The target is the Thoeris protein ThsB TIR-like domain-containing protein from Eudoraea sp.

Target sequence: MNLFVCFRSVDEYEGMQVINRLKASCNSSLVILEEAGQNLEWKKSVFDKISSAHFVVFLLGETTFKSEHIRWEYNKAVALNKTIIGIKLSGVSEASLLSLKEYSVFDNVDESLEHILTVVKPYAKIAI

Starting binder: MTEEEEDAQAELLKEAFRNDIYNGQLIRAVRRETGPSKETLVRVLKKARALLASIGPEEFAGRDDALDDLRWLIEAYERQVEEDRAERS

This is the structural model for those sequences.
Amino acid sequence: MNLFVCFRSVDEYEGMQVINRLKASCNSSLVILEEAGQNLEWKKSVFDKISSAHFVVFLLGETTFKSEHIRWEYNKAVALNKTIIGIKLSGVSEASLLSLKEYSVFDNVDESLEHILTVVKPYAKIAI
Amino acid sequence: MTEEEEDAQAELLKEAFRNDIYNGQLIRAVRRETGPSKETLVRVLKKARALLASIGPEEFAGRDDALDDLRWLIEAYERQVEEDRAERS
């Protein structure tokens, strides 16, 4: 089971705490920090990780969807028909919530884990 | 889906990629129109890419990026089609 976690670098401190909680419970996490588009090959690498992910998780802060990288990642996750969820961070804005209005958004990581673990258990047995 | 419907969906996708605005949401809408058929979605994506490729670089500054995005999407869905076939056998 693979998680791809999307967050802005400005949210890194709180974001890493959420990611560590996810790793402790889900047996895997991928961390993608927002990096300026200095290397065009980053898009292909990120695309491949999203394509292989079981869940794409957005950590929603004050300015999450002001990031071009986050919007690009979101668009690829939607285009690939990935299961998308959101987890609210301490300063979450209404704009960030509206960007994920069609998906499940959880108030904290513990609520998201209840959902993730319920959905993933059947797939973990079928993956072989 | 008829060829005319596929061409219409491909035109919508072409315009979304050309404008670099909410293209994931439009692909989601196209997926709804193709139903469960990933093969039909691949066909529509290929038509959209061909339409974008026909636009001159002078008319479309983000052309190469859009063509790469569509190529990657096509390849990803083609892999899913092959995986689905392997599971049925």
């Amino acid at each position: 089971m693979n998680l791809f976690v999307c967050f802005r670098s400005v949210d890194e401190y709180e974001g890493m705490q959420v990611i560590n909680r996810l790793k402790a419970s889900c047996n895997s996490s991928l961390v993608i920090l927002e990096e300026a588009g200095q290397n065009l090959e980053w898009k292909k690498s990120v695309f491949d990780k999203i394509s292989s992910a079981h869940f794409v998780v957005f950590l929603l802060g004050e300015t999450t969807f002001k990031s071009e990288h986050i919007r690009w990642e979101y668009n690829k996750a939607v285009a690939l028909n990935k299961t998308i969820i959101g987890i609210k961070l301490s300063g979450v804005s209404e704009a960030s919530l509206l960007s994920l209005k069609e998906y499940s958004v959880f108030d904290n990581v513990d609520e998201s884990l209840e959902h993730i673990l319920t959905v993933v258990k059947p797939y973990a047995k079928i993956a072989i | 889906m008829t060829e005319e419907e596929e061409d219409a969906q491909a035109e919508l996708l072409k315009e979304a990629f050309r404008n670099d605005i909410y293209n994931g949401q439009l692909i989601r809408a196209v997926r709804r129109e193709t139903g469960p058929s990933k093969e039909t979605l691949v066909r529509v994506l290929k038509k959209a890419r061909a339409l974008l490729a026909s636009i001159g670089p002078e008319e479309f500054a983000g052309r190469d990026d859009a063509l790469d995005d569509l190529r990657w999407l096509i390849e990803a869905y083609e892999r899913q089609v092959e995986e689905d076939r392997a599971e049925r056998s």

All structures and changes in binding described here are predictions, not measurements.

## Variant 1: position 22

Mutating the binder's tyrosine 22 to arginine leaves predicted binding essentially unchanged. Both side chains only graze the target's Asn75 from this loop, so the new charge finds no evident partner. The starting design remains the reference, the best design so far.

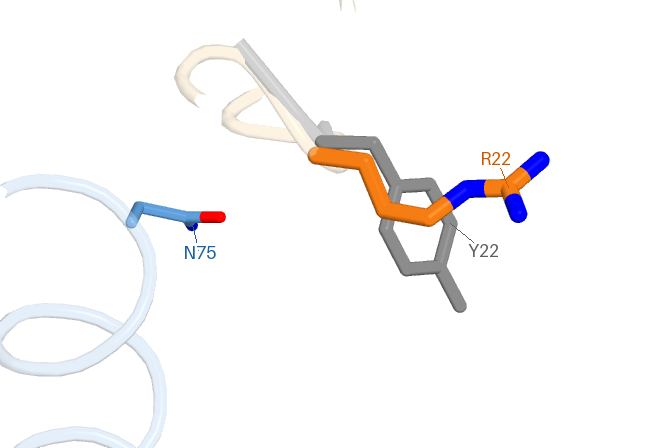
Tyrosine 22 to arginine near Asn75, with the old side chain in gray, the new one in orange and the target in blue. These views use one predicted model apiece and draw its polar contacts as dashes; only those that persist from model to model count as bonds in the text.

## Variant 2: position 73

Changing leucine 73 to isoleucine, in helix 4, is predicted to stabilize the complex. Leucine lies against the target's Phe47, Ala79 and Leu80, while isoleucine, which branches closer to the backbone, keeps only Phe47. Elsewhere, the binder's Asn23 gains a hydrogen bond to the target's Asn75, and its Arg31 loses hydrogen bonds to the target's Asn81 and the backbone of Val78 and Ala79.

The binder may settle a little differently, though these contacts do not clearly explain the gain. This variant becomes the reference.

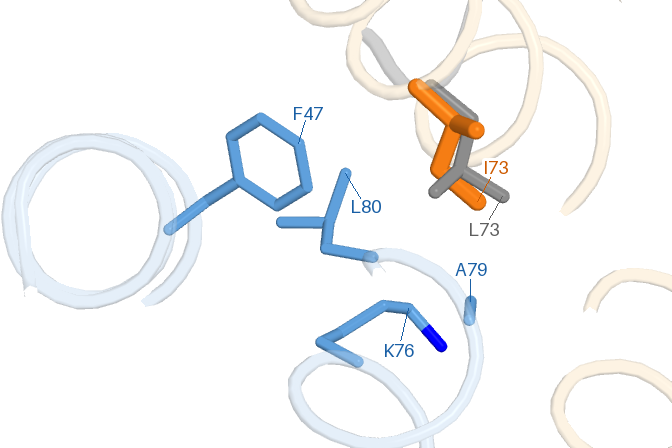
Leucine 73 to isoleucine beside the target's Phe47, Lys76, Ala79 and Leu80.

## Variant 3: positions 23, 25 and 28

Asparagine 23 to aspartate, glutamine 25 to asparagine and arginine 28 to phenylalanine, all in helix 2, give a large predicted loss. Arg28 rests on the target's Val78, forms a salt bridge with Glu102 and hydrogen-bonds to Tyr103. Phenylalanine can make neither polar interaction and only brushes Val78. Asp23 drops the hydrogen bond to the target's Asn75, and the shorter Asn25 loses a faint contact with its Tyr74.

Losing arginine is a plausible cause, but the mutations are not tested separately. The reference stands.

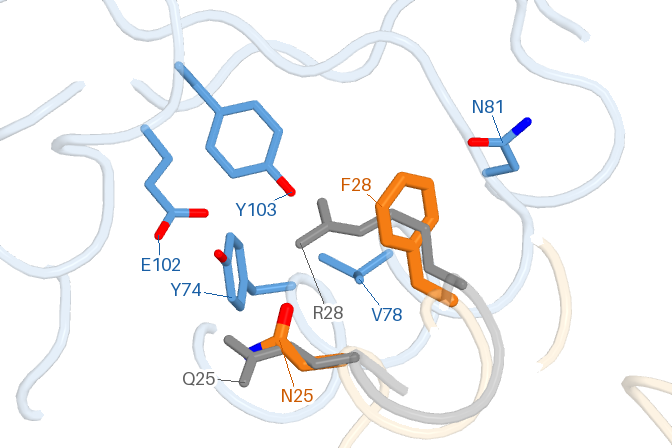
Arginine 28 to phenylalanine and glutamine 25 to asparagine, with the target's Tyr74, Val78, Asn81, Glu102 and Tyr103.

## Variant 4: positions 65, 69 and 89

Aspartate 65 to glutamate, aspartate 69 to glutamate and serine 89 to glutamine are together expected to enhance affinity. In helix 4, Asp65 hardly reaches the target's Lys43, whereas Glu65 forms a salt bridge with it and lies against Leu40. Glu69 keeps aspartate's packing and salt bridge with the target's Lys76, and adds packing and a hydrogen bond with the target's Trp72. The binder's own Trp72 also picks up Leu40. Position 89, at the chain's end, has no lasting target contact either way.

Glutamate carries the same charge one carbon farther out, and that reach probably helps, although no single mutation can be credited. All three enter the new reference.

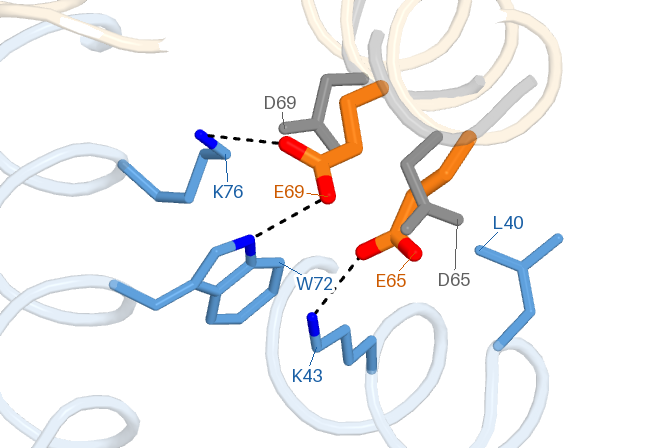
Aspartates 65 and 69 to glutamate, with the target's Leu40, Lys43, Trp72 and Lys76.

## Variant 5: position 60

Phenylalanine 60 to leucine is disfavored by the calculation. Neither residue engages the target from this loop, and the binder's Arg31 even regains its hydrogen bond to the target's Asn81. The contacts leave the loss unexplained, though the larger ring may support the binder's own fold. Phe60 stays.

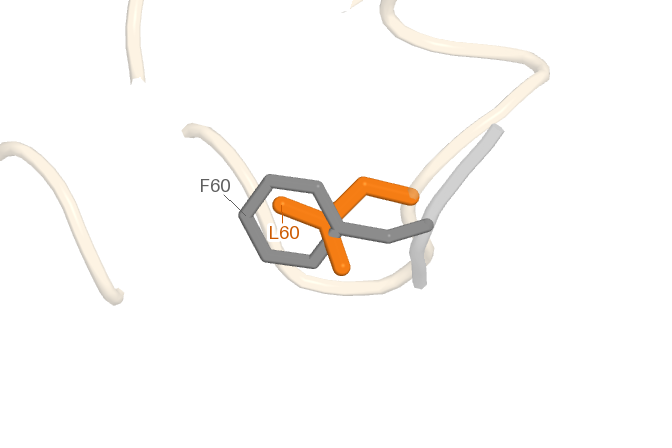
Phenylalanine 60 to leucine, with no target residue close enough to draw.

## Variant 6: positions 25, 31 and 73

For glutamine 25 to glutamate, arginine 31 to lysine and isoleucine 73 to threonine, the predicted effect is negative. Glu25 makes a hydrogen bond to the target's Tyr74, and Lys31 lies against its Asn81 as arginine does. The smaller, more polar Thr73, however, scarcely meets the target's Phe47. The binder's Ala76 also loses that ring, and its Glu69 no longer nestles against the target's Lys76.

Looser packing along helix 4 may outweigh the added hydrogen bond. The reference is unchanged.

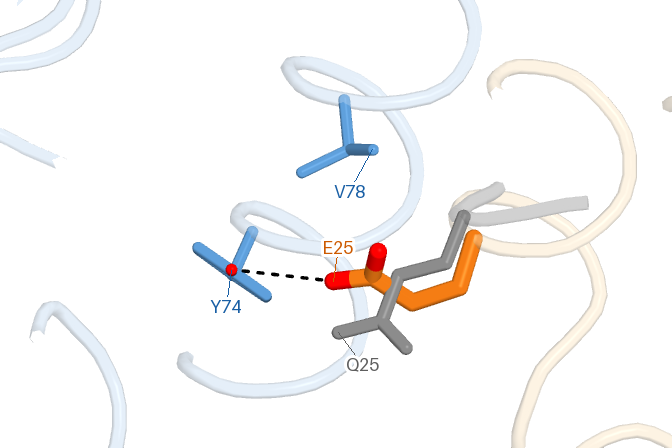
Glutamine 25 to glutamate near the target's Tyr74 and Val78.

## Variant 7: position 25

Glutamine 25 to lysine is predicted to destabilize the complex substantially. Glutamine lightly touches the target's Tyr74 and Val78, while lysine holds no steady contact. The binder's Asn23 loses its hydrogen bond to the target's Asn75, and its Arg31 recovers those to the backbone of Val78 and Ala79.

Helix 2 may shift in response to the longer, charged side chain, but so faint an original contact hardly explains the size of the loss. Gln25 is retained.

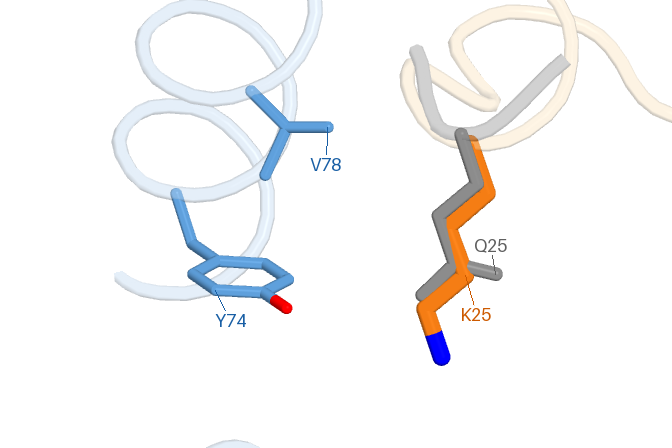
Glutamine 25 to lysine near the target's Tyr74 and Val78.

## Variant 8: position 61

With alanine 61 changed to proline, the calculation shows no appreciable difference. This loop position has no steady contact with the target in either form and seems to tolerate proline's restricted backbone. The reference keeps alanine.

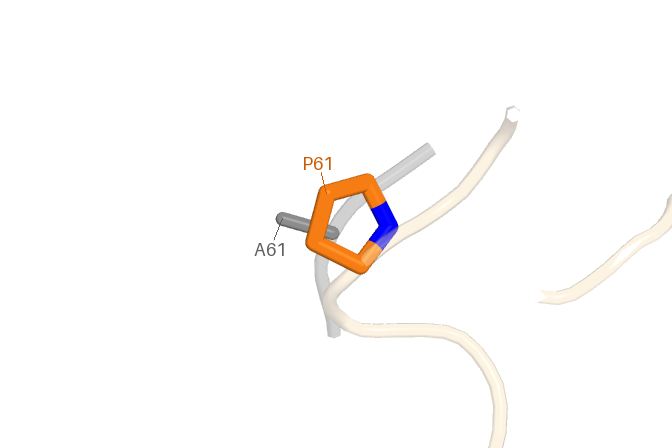
Alanine 61 to proline, with no target residue within drawing range.

## Variant 9: positions 20, 46 and 68

Combining aspartate 20 to proline, lysine 46 to arginine and aspartate 68 to isoleucine is expected to reduce affinity. Positions 20, in a loop, and 46, in helix 3, have no persistent target contacts before or after. Ile68 in helix 4 meets the target's Leu40, as aspartate already does, so the hydrophobic side chain finds no new partner.

The binder's Asn23 again loses its hydrogen bond to the target's Asn75, while Arg31 regains its original hydrogen bonds. Proline might disturb the loop leading into helix 2, but the cause is unresolved. None of these mutations is kept.

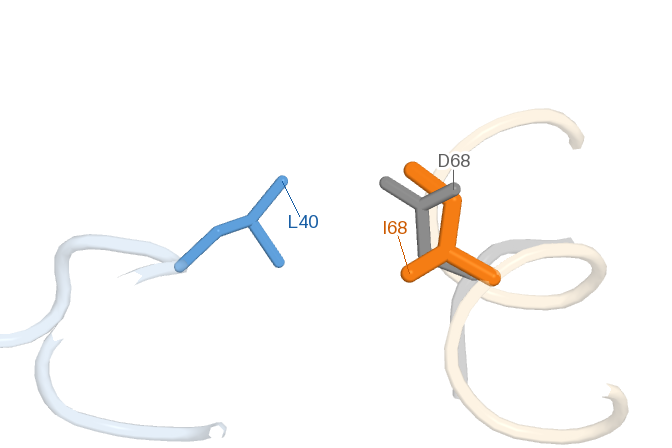
Aspartate 68 to isoleucine beside the target's Leu40.

## Variant 10: position 10

Alanine 10 to glycine brings a large predicted loss. Neither residue has a stable target contact, and the only new interaction is a hydrogen bond from the binder's Arg31 to the backbone of the target's Val78. Glycine's flexibility tends to weaken helices, so the cost may arise within the binder's helix 1. Alanine remains.

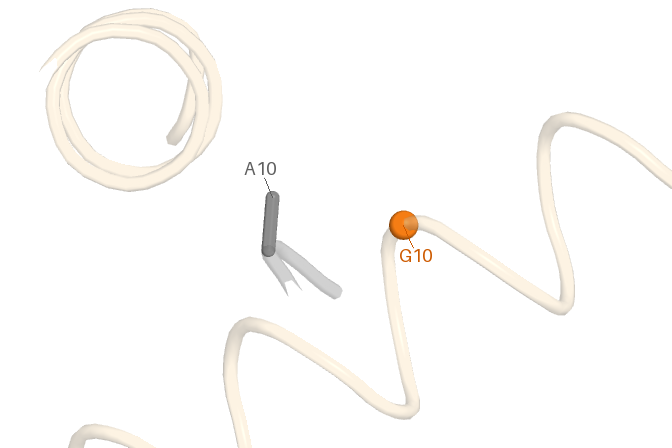
Alanine 10 to glycine, with the old binder laid onto the new pose and no target residue close enough to draw.

## Variant 11: positions 3, 21 and 25

The calculation disfavors the combination of glutamate 3 to glutamine, isoleucine 21 to aspartate and glutamine 25 to lysine. Position 3 in helix 1 stays clear of the target. Asp21 forms a salt bridge with the target's Arg71 from a previously unengaged loop position, and the binder's Asp20 gains a backbone hydrogen bond with the target's Asn75. Lys25 only skims Asn75 and Val78, and the binder's Asn23 loses its hydrogen bond once more.

The predicted loss is smaller than with Lys25 alone, so the new interactions may partly compensate. The reference holds.

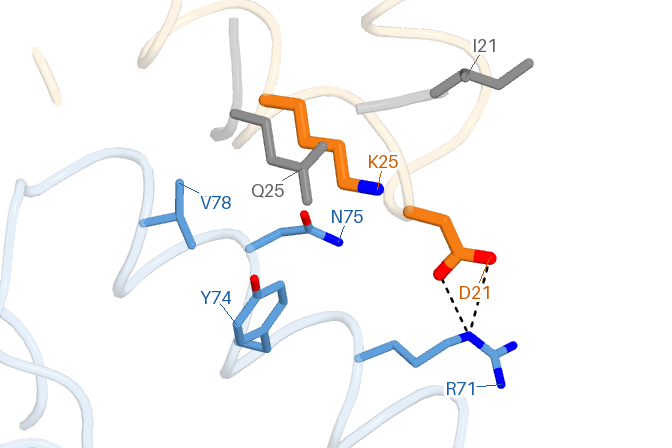
Glutamine 25 to lysine and isoleucine 21 to aspartate, with the target's Arg71, Tyr74, Asn75 and Val78.

## Variant 12: position 46

On its own, lysine 46 to arginine is neutral in the calculation. The swap preserves a positive charge at a helix 3 site that does not engage the target. This suggests that the loss in variant 9 comes from Pro20, Ile68 or both. Lysine stays in the reference.

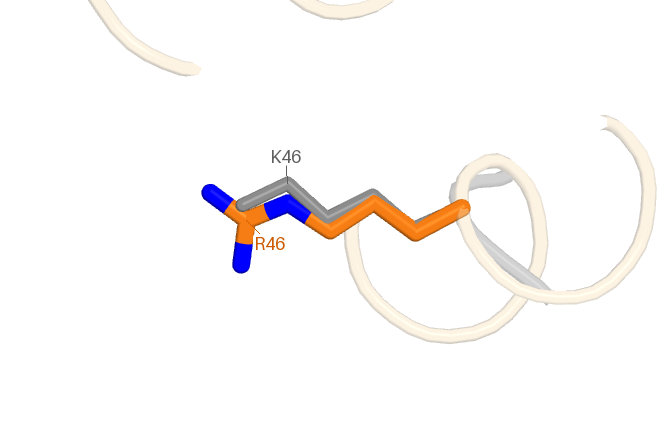
Lysine 46 to arginine, with no target residue near enough to show.

## Variant 13: positions 72, 73 and 76

Tryptophan 72 to aspartate, isoleucine 73 to tyrosine and alanine 76 to tyrosine are expected to reduce affinity sharply. The binder's Trp72 spreads across the target's Leu40, Lys43, Lys44, Phe47 and Trp72. Aspartate keeps only Phe47 and a salt bridge to Lys44.

The tyrosines reach more of the target than the residues they replace. Tyr73 meets Phe47, Lys76, Ala79 and Leu80, hydrogen-bonding to Lys76. Tyr76 leaves Phe47 for Ser51, Leu80 and Lys82, with hydrogen bonds to Lys82 and the Leu80 backbone. Meanwhile, the binder's Glu65 loses its salt bridge and its Glu69 loses the target's Trp72.

Removing the broad indole ring, crowding helix 4 with tyrosines, or both may be responsible. The reference is retained.

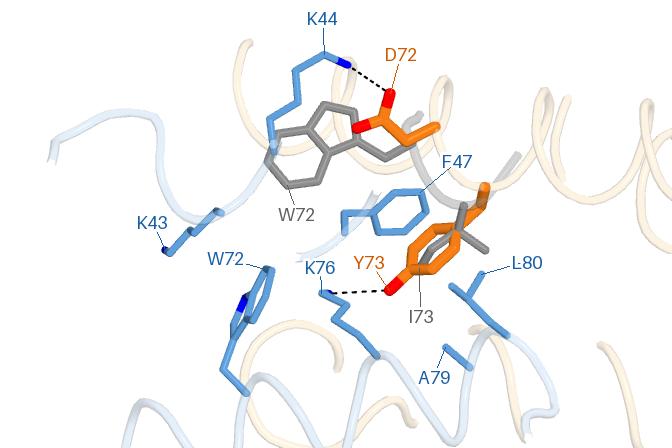
Isoleucine 73 to tyrosine and tryptophan 72 to aspartate, with target residues including Lys44, Phe47, Trp72 and Lys76.

## Variant 14: positions 23, 69 and 73

Asparagine 23 to glutamate, glutamate 69 to glutamine and isoleucine 73 to leucine add up to a predicted loss. Glu23 keeps the hydrogen bond to the target's Asn75, lies against it and gains a salt bridge with Lys76. Neutral Gln69 trades its own salt bridge with that lysine for a hydrogen bond and loses the target's Trp72. Leu73 recovers the target's Ala79 and Leu80.

Leucine already fared worse than isoleucine in the comparison of variant 2, so the missing charge at 69 need not be the whole cause. The reference does not change.

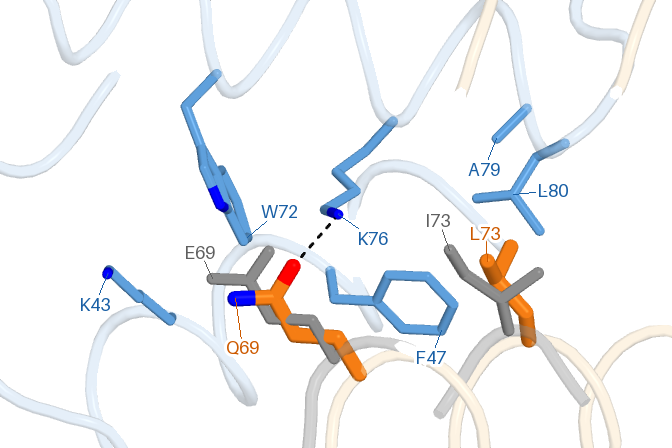
Glutamate 69 to glutamine and isoleucine 73 to leucine, with target residues including Phe47, Trp72, Lys76, Ala79 and Leu80.

## Variant 15: position 69

Glutamate 69 to histidine is predicted to destabilize the complex. Histidine still rests against the target's Trp72 but gives up the hydrogen bond to it, along with the salt bridge and packing with Lys76. As with glutamine, the result suggests that this site prefers a negative charge facing the lysine. Glu69 is kept.

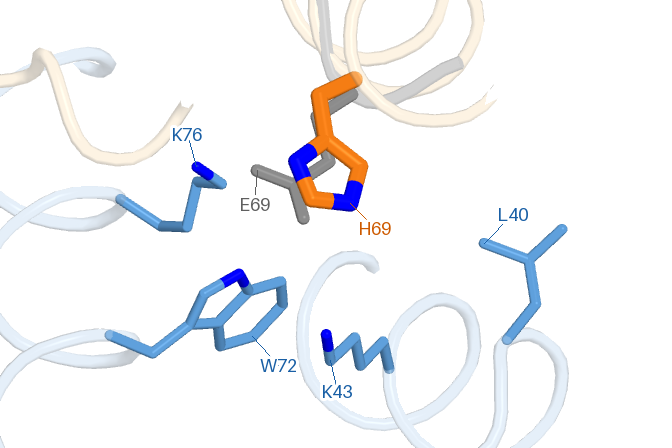
Glutamate 69 to histidine, with the target's Leu40, Lys43, Trp72 and Lys76.

## Variant 16: positions 24, 73 and 79

Glycine 24 to serine, isoleucine 73 to tyrosine and arginine 79 to tyrosine are strongly disfavored by the calculation, which cannot place this binder reliably. In the reference, Gly24 in helix 2 sits just at the edge of the target's Asn75, Val78 and Ala79. In helix 4, Ile73 meets the target's Phe47 and Arg79 grazes its Ser51.

Added bulk at 24 or 73 could obstruct the fit, but without a trustworthy structure this is conjecture. The reference stands.

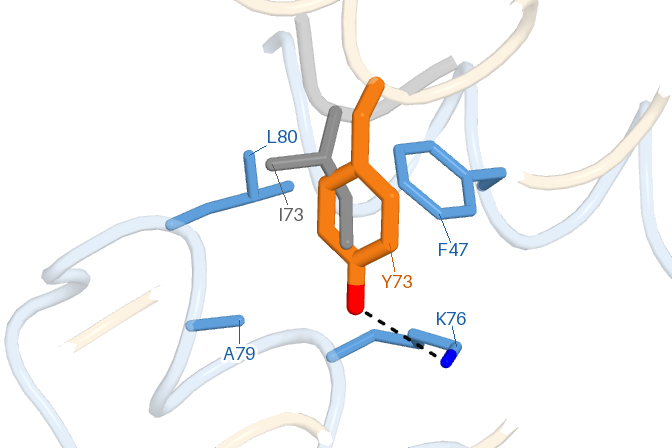
Isoleucine 73 to tyrosine in an uncertain pose, with the target's Phe47, Lys76, Ala79 and Leu80.

## What this target wants

The best design is variant 4, carrying leucine 73 to isoleucine, aspartates 65 and 69 to glutamate, and serine 89 to glutamine. Its interface is modelled with confidence, and its predicted binding is much better than the starting design's.

Final binder: MTEEEEDAQAELLKEAFRNDIYNGQLIRAVRRETGPSKETLVRVLKKARALLASIGPEEFAGRDEALDELRWIIEAYERQVEEDRAERQ

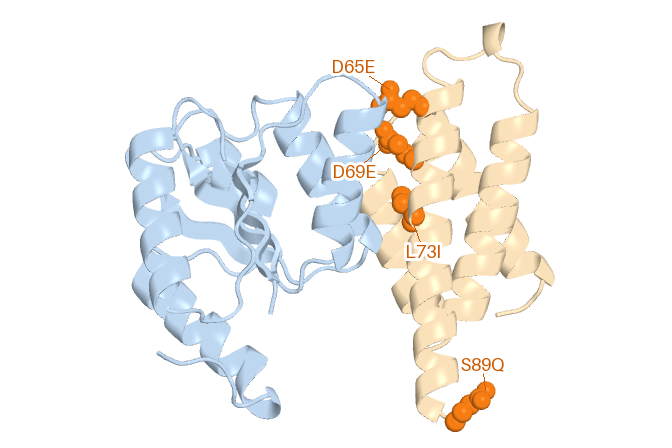
The final complex, with the target in pale blue, the binder in pale orange and the side chains that differ from the start as orange spheres.

On the binder's helix 4, the predictions favor a broad aromatic at 72, isoleucine at 73 and a small alanine at 76, gathered around the target's Phe47. Long acidic side chains at 65 and 69 pair with the target's Lys43 and Lys76, and Glu69 also engages the target's Trp72. The binder's Asp68 and Tyr77, which meet the target's Leu40 and Ala79–Leu80 respectively, extend this surface.

On helix 2, the favored design keeps Arg28 facing the target's Glu102 and Tyr103, Asn23 hydrogen-bonded to its Asn75, and glutamine at 25. The binder's Ile27 and Arg31 lie against the target's Ala79 and Asn81, although restoring Arg31's hydrogen bonds never accompanies a predicted gain.

The calculations argue against lysine at 25, histidine at 69, glycine at 10 and leucine at 60, the last two despite having no steady target contact. Evidence against threonine or tyrosine at 73, or against replacing Arg28 or the binder's Trp72, comes only from combined mutations. Throughout, extra contacts alone are a poor guide to a predicted gain.